# Shaping a minibinder for a DUF3291 protein

The starting design is an 80-residue minibinder with three helices and no dependable modelled placement on its target, a DUF3291 domain-containing protein from Paracoccaceae.

Target sequence, possibly a single domain: MFIAVIGGLRVRSALRAPEFFFLTMGSLVQARRAEGVLHASVFPATEGFFSLSVWDSPASMKRYAQSGAHKRAMIRSGRVAVVFPFHHFPCTAIPTQQAALQMWREREALKKTP

Starting binder: SAEEEFFRAFEAKVKILWEYIDRGDREKIREILREIKELLERRAREVEEKHERGEELTPEDLFPFGALQVLEYAERLMAA

Predicted structure:
Amino acid sequence: MFIAVIGGLRVRSALRAPEFFFLTMGSLVQARRAEGVLHASVFPATEGFFSLSVWDSPASMKRYAQSGAHKRAMIRSGRVAVVFPFHHFPCTAIPTQQAALQMWREREALKKTP
Amino acid sequence: SAEEEFFRAFEAKVKILWEYIDRGDREKIREILREIKELLERRAREVEEKHERGEELTPEDLFPFGALQVLEYAERLMAA
């Protein structure tokens, strides 16, 4: 059973744009090379920019999350952008970007509903 | 494959971009971003041709389009 991870951010207007691009691309490029990755992409949405990745196991996902470029991106994220919560869910096939975004939105909406 | 060659080249240029960011070399940052944009545009055209041939597109084929949107946003910030 695979694990899909969906997350996103919105760049702060005071931040240098080349660093935002570098951090986003560096993390994505490294994810595509990571052991156990099945899919990695980025895409725009109303809320900002989102990333979708799909992993063959939770362990593979965790190794990427703690790896070089991704870790550097996460450390610097607060200075570059408003970082949205990540959500993950099990899947048996690679979800579409829109399906993953809908899942993210539904979980964010549940936080607001008692 | 063309996809593999694209990602290999893209990764190399992104690493160079960081070196210039780390040095604060604004002229070189602009130069390498131009090169990255050209690479992304070329890959996007390859994907458009794949679609015109009737081949199914994969989620990986969408990468250059999303990356171009991020790059265009970054360029607007730099011009302000």

Every structure and verdict here comes from computer prediction, not from a lab measurement. All mutations are in the binder, and each round builds on the current lead, the best design up to that point.

## Round 1

The mutations are I to V at position 21 in helix 1 and A to I at position 74 in helix 3. Neither original residue has an identifiable partner. Is predicted binding worse or better?

Result: Worse. The binder still finds no settled position, so there are no contacts to explain the decline. The starting design remains the current lead.

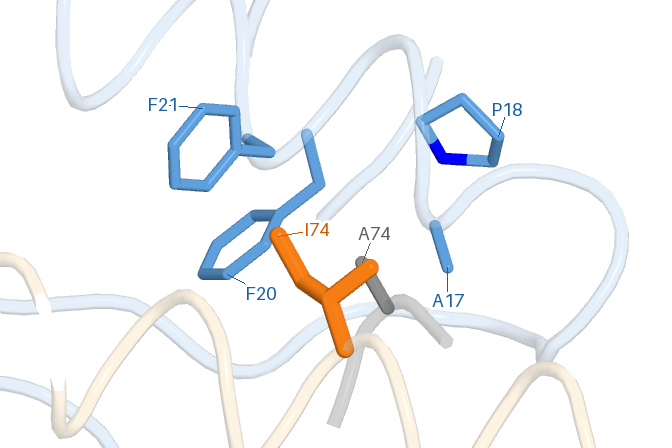
A to I at position 74 near target A17, P18, F20 and F21, with the old side chain gray, the new one orange and target residues blue. Here and below, any dashes link polar atoms that lie close in one sampled model; the description keeps to bonds found in a majority of the models.

## Round 2

Next come V to F at position 14 in helix 1 and V to K at position 70 in helix 3, neither valine having known contacts. In predicted binding, is this an improvement or a regression?

Result: An improvement, and both mutations are kept. A defined interface appears, with binder F14 against target F21, F22 and M25. Binder K70 lies along target F20, T24, M25, L28 and F49, hydrogen bonding to T24, including its backbone, and to S27. Lysine's long carbon stem and polar tip plausibly suit this mixed surface, though either mutation could drive the gain.

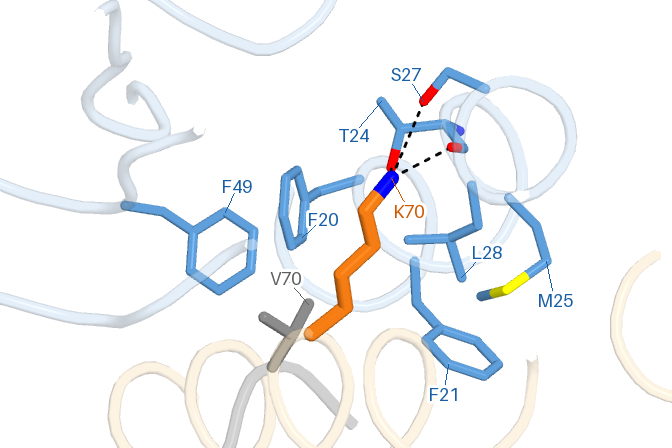
V to K at position 70, with target F20, F21, T24, M25, S27, L28 and F49.

## Round 3

Helix 3 receives G to L at position 66 and A to V at position 74. The glycine only grazes target L28 and V42, and the alanine rests on target A17. Does the pair compromise predicted binding?

Result: It doesn't; it strengthens it, and both carry forward. Binder L66 meets target L28, V29 and V42, while binder V74 reaches target A17, F20 and F21. Together they probably bury more nonpolar surface, outweighing losses such as binder F10's contact with target M25.

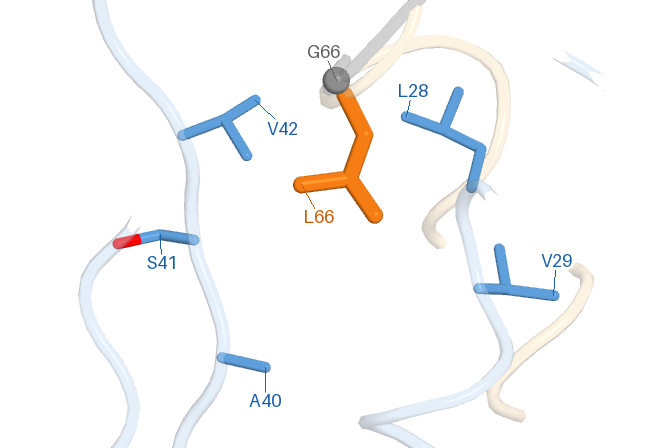
G to L at position 66, with target L28, V29, A40, S41 and V42.

## Round 4

This round makes L to V at position 62 and K to F at position 70, both in helix 3. The leucine touches target R32; the lysine contacts target F20, F21 and F49 and hydrogen bonds to T24. Is modelled binding worse or better?

Result: Much worse, and the variant has no reliable placement. Phenylalanine cannot replace lysine's hydrogen bonds, a possible cause, but the shorter residue at 62 may also contribute.

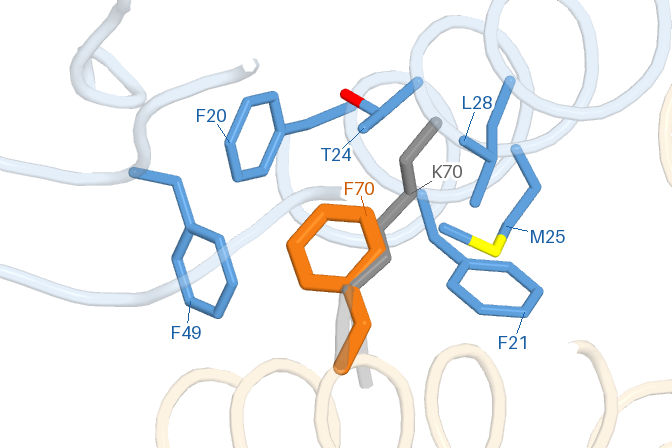
K to F at position 70, with target F20, F21, T24, M25, L28 and F49.

## Round 5

The mutation is W to R at position 18 in helix 1, where tryptophan leans on target F22. Is it a predicted improvement or regression over the current lead?

Result: A large regression. Arginine still touches target F22, and binder A67 gains contact with target M25. The aromatic ring may cover F22 better in this design, but the contacts hardly explain so big a drop.

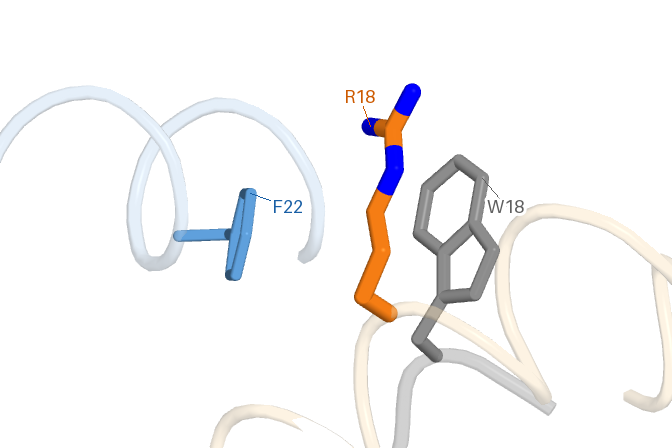
W to R at position 18, with target F22.

## Round 6

Late in helix 3, L to F at position 77 replaces a residue nestled against target V11 and A17. Is binding expected to suffer?

Result: Yes, severely. The binder no longer docks convincingly. Both residues are hydrophobic, so shape is the likelier problem: a rigid ring may not fit where branched leucine does.

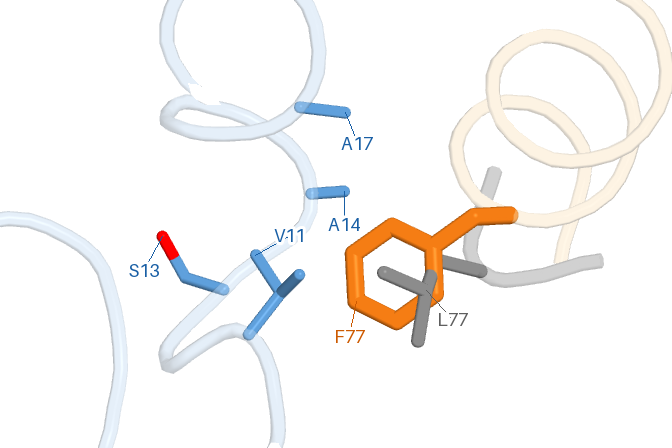
L to F at position 77, with target V11, S13, A14 and A17.

## Round 7

Helix 3 takes F to D at position 63 and K to L at position 70. The phenylalanine covers target M25, L28 and V29, while the lysine contacts target F20, F21 and F49 and hydrogen bonds to T24. Is predicted binding worse or better?

Result: Far worse. Binder D63 forms a salt bridge with target R32 but gives up the nonpolar patch. Binder L70 touches target F20, F21, T24, M25 and F49 without hydrogen bonding, and binder P59 and L62 lose their hold on the target's R32 loop. One salt bridge apparently cannot repay these combined losses.

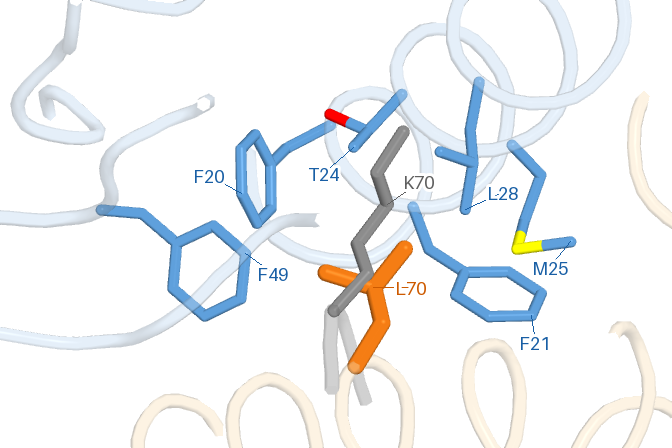
K to L at position 70, with target F20, F21, T24, M25, L28 and F49.

## Round 8

The mutation is V to L at position 74, where helix 3 meets target A17, F20 and F21. Does the prediction show an improvement or a regression?

Result: A steep regression, with no trustworthy binding position. Leucine reaches farther than valine and may crowd this part of the target helix.

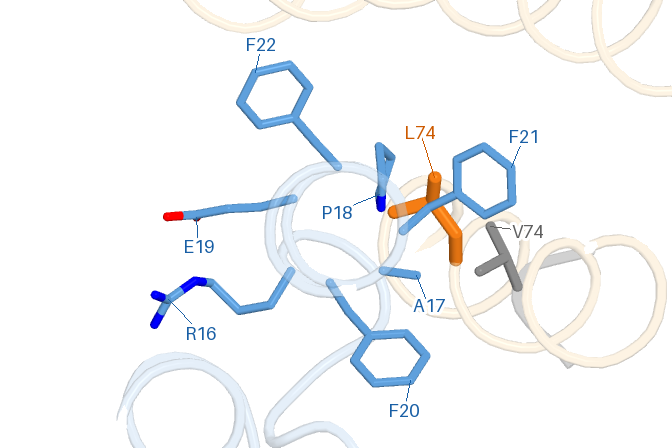
V to L at position 74, overlaid on the earlier design's pose, with target residues R16 through F22.

## Round 9

In helix 3, L to M at position 71 alters a residue resting on target F21. Does this compromise modelled binding?

Result: Yes, badly, and the placement becomes uncertain. Methionine is similar in size but unbranched and more flexible, so it may support the target's ring less firmly.

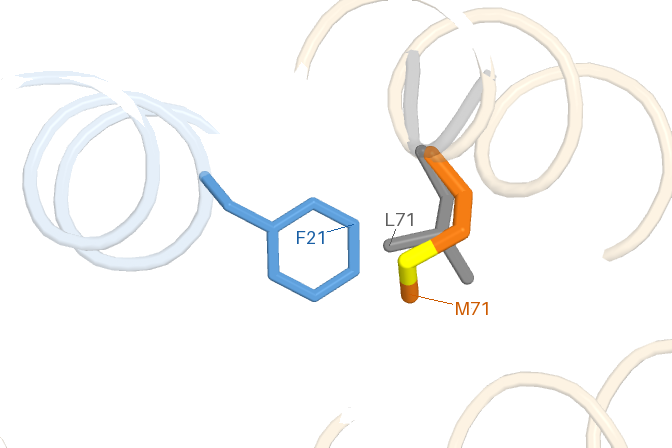
L to M at position 71, overlaid on the earlier design's pose, with target F21.

## Round 10

The mutation is A to G at position 67 in helix 3, where alanine just brushes target F21, M25 and L28. Is predicted binding worse or better?

Result: Better, and this variant becomes the current lead. Glycine skims the same residues, but contacts shift elsewhere. Binder F7 reaches target R32, and binder F10 settles on target M25 and V29. Binder F14 leaves target F21, and binder P59 and L62 leave target R32. Glycine usually destabilizes helices, yet removing the methyl group may let this one seat more comfortably.

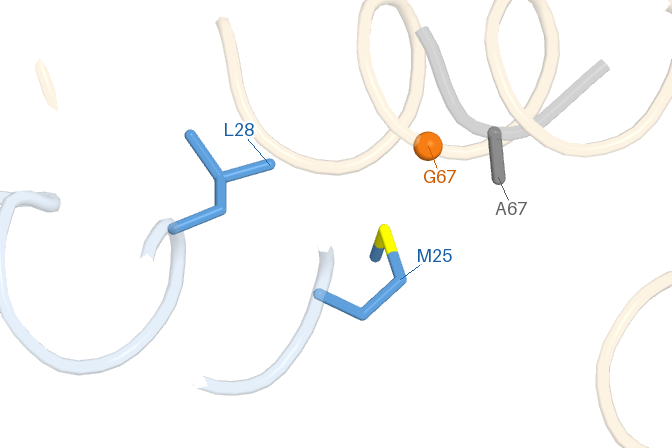
A to G at position 67, with target M25 and L28.

## Round 11

The mutations are F to V at position 14 and L to Y at position 66. The helix 1 phenylalanine now lies on target F22, M25 and G26, and the helix 3 leucine on target L28, A40 and S41. Is the computed effect an improvement or a regression?

Result: A major regression, leaving no clear docking position. Valine may leave a gap and tyrosine may be too bulky, but their effects cannot be separated.

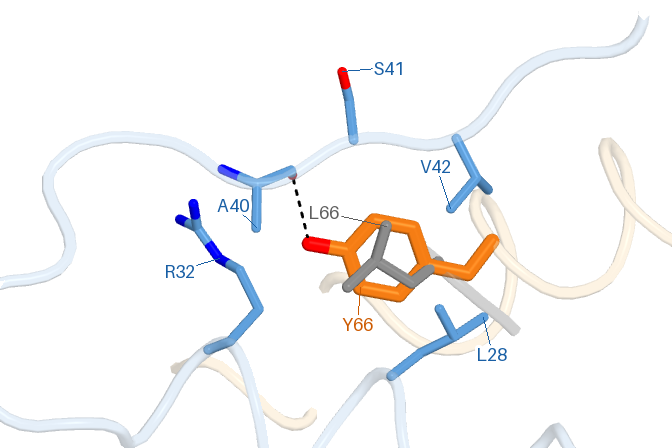
L to Y at position 66, with target L28, R32, A40, S41 and V42.

## Round 12

V to L at position 74 returns, now in a binder carrying G67. The valine still contacts target A17, F20 and F21. Is predicted binding compromised?

Result: Yes, heavily, and the binder again lacks a stable placement. The same outcome in two backgrounds supports a tight limit on size or shape here.

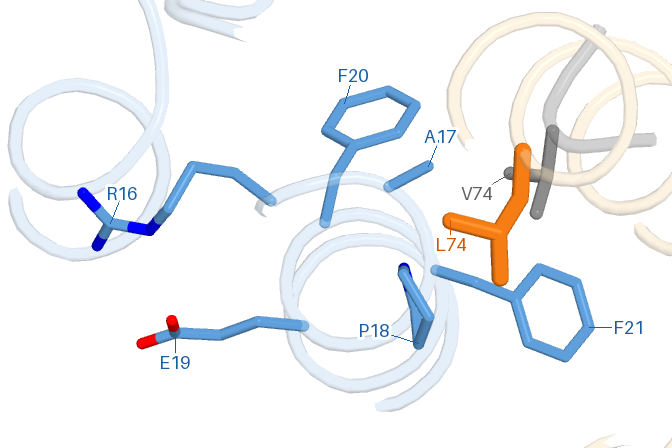
V to L at position 74, overlaid on the earlier design's pose, with target residues R16 through F21.

## Round 13

L to G at position 66 and K to V at position 70 restore the starting residues. The leucine touches target L28, A40 and S41; the lysine contacts target T24, M25 and F49, hydrogen bonding to T24. Is binding expected to be worse or better?

Result: Much worse. Binder G66 only glances off target V42, and binder V70 touches target F20, F21, T24, M25 and F49 with no hydrogen bond. Binder E11 gains a salt bridge to target R33, but binder E60 loses its backbone hydrogen bond to target R32. Lost bulk and lost polar anchoring could both matter.

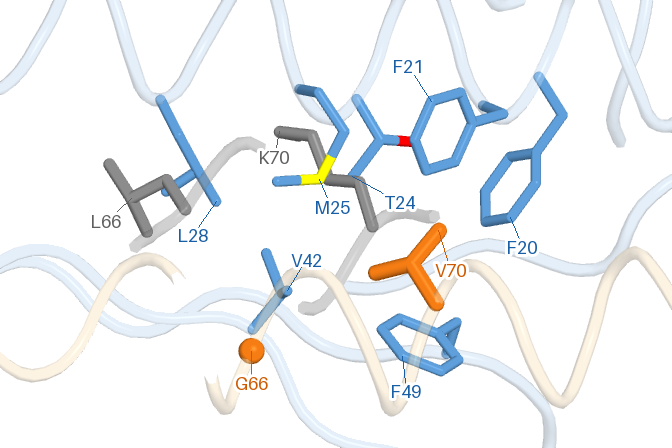
K to V at position 70 and L to G at position 66, with target F20, F21, T24, M25, L28, V42 and F49.

## Round 14

In helix 1, F to M at position 10 replaces a ring lying over target M25 and V29. Is this a predicted improvement or regression?

Result: A sharp regression, with no credible bound arrangement. A flexible chain probably covers this patch less well than a broad, flat ring.

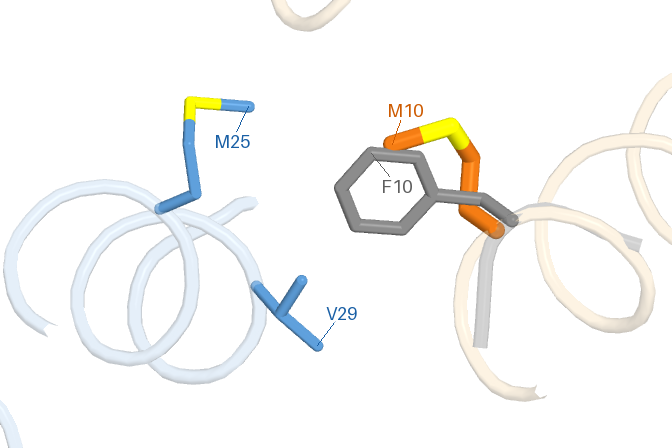
F to M at position 10, overlaid on the earlier design's pose, with target M25 and V29.

## Round 15

The mutation is R to L at position 76 in helix 3, where arginine makes only faint contact with target P44. Does it compromise computed binding?

Result: Yes, greatly, and the binder's position becomes unresolved. So faint a contact does not explain this. An effect on the binder's own fold or surface charge is possible.

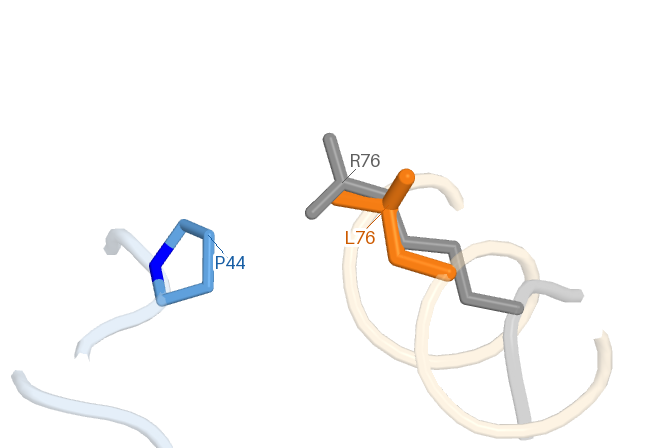
R to L at position 76, overlaid on the earlier design's pose, with target P44.

## Round 16

This round pairs W to R at position 18 in helix 1 with F to K at position 65 in helix 3. The tryptophan rests on target F22, and the phenylalanine has no lasting target contact. Is predicted binding worse or better?

Result: Better, and both are kept. Binder R18 retains target F22 and adds a salt bridge to target E19. Binder K65 stays off the interface, and binder Y73 loses target V11. The salt bridge, absent in round 5, may help, but this variant also differs by G67 and K65, so arginine alone cannot take the credit.

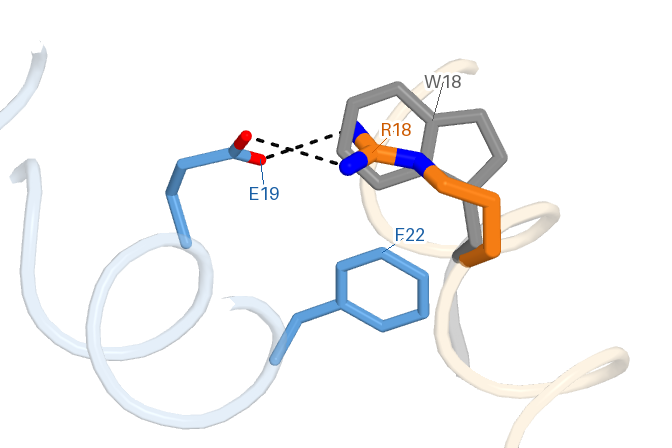
W to R at position 18, with target E19 and F22.

## Round 17

The mutations are L to Y at position 17 and F to Y at position 63. The helix 1 leucine contacts target F21 and F22, and the helix 3 phenylalanine covers target M25, L28 and V29. Is the modelled outcome an improvement or a regression?

Result: A large regression, with no dependable placement. Each tyrosine brings a hydroxyl and extra bulk to a nonpolar contact, and either could be responsible.

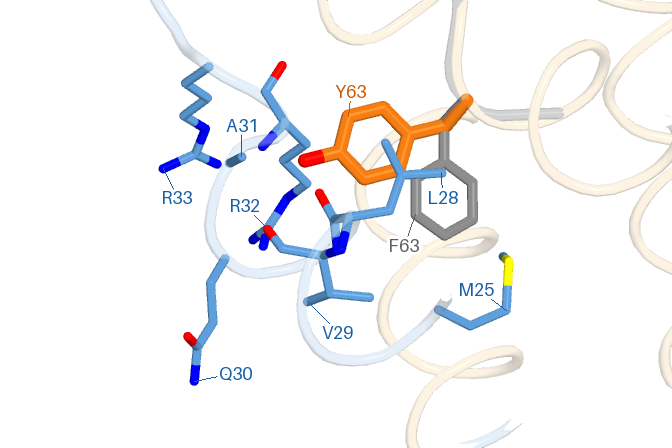
F to Y at position 63, overlaid on the earlier design's pose, with target M25 and L28 through R33.

## What this target wants

The best design comes from round 16. It differs from the start by F14, R18, K65, L66, G67, K70 and V74, and is predicted to bind far better, with a confidently modelled interface.

Final binder: SAEEEFFRAFEAKFKILREYIDRGDREKIREILREIKELLERRAREVEEKHERGEELTPEDLFPKLGLQKLEYVERLMAA

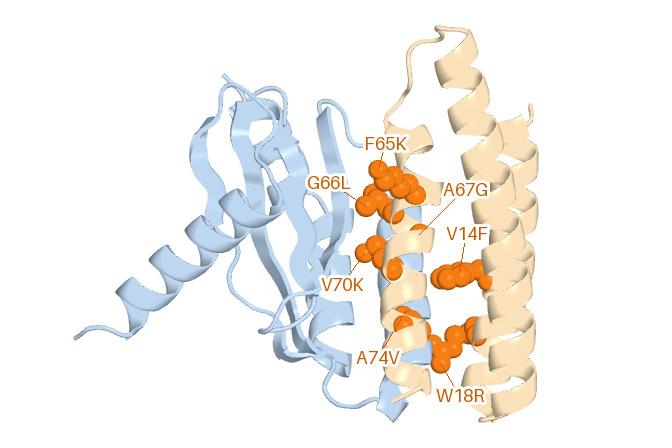
The whole final complex, with the target pale blue, the binder pale orange and side chains that differ from the start as orange spheres.

The predictions favor close hydrophobic cover of the target's helical face from A17 to V29. Binder F10, F14 and F63 supply aromatic rings around target M25, while binder L17, L33, I36, L71 and V74 surround target F21 with branched side chains. Binder L66 bridges target L28 and the strand at A40 and S41, and binder L77 meets target V11 and A17. A minimal residue is favored at binder position 67.

Polar side chains are favored where they find partners. Binder K70 hydrogen bonds to target T24, and binder Q69 to the backbone of target V42. Binder R18 pairs with target E19, though it helps only as part of a combination, and binder E60 pairs with target R33.

The predictions argue against leucine at binder position 74, phenylalanine at 77, methionine at 10 or 71, and leucine at 76, each tested alone. They also disfavor nonpolar replacements for K70, aspartate at 63, and tyrosine at 17, 63 or 66, although those appear only in paired mutations. On this surface, fit seems to matter as much as hydrophobicity.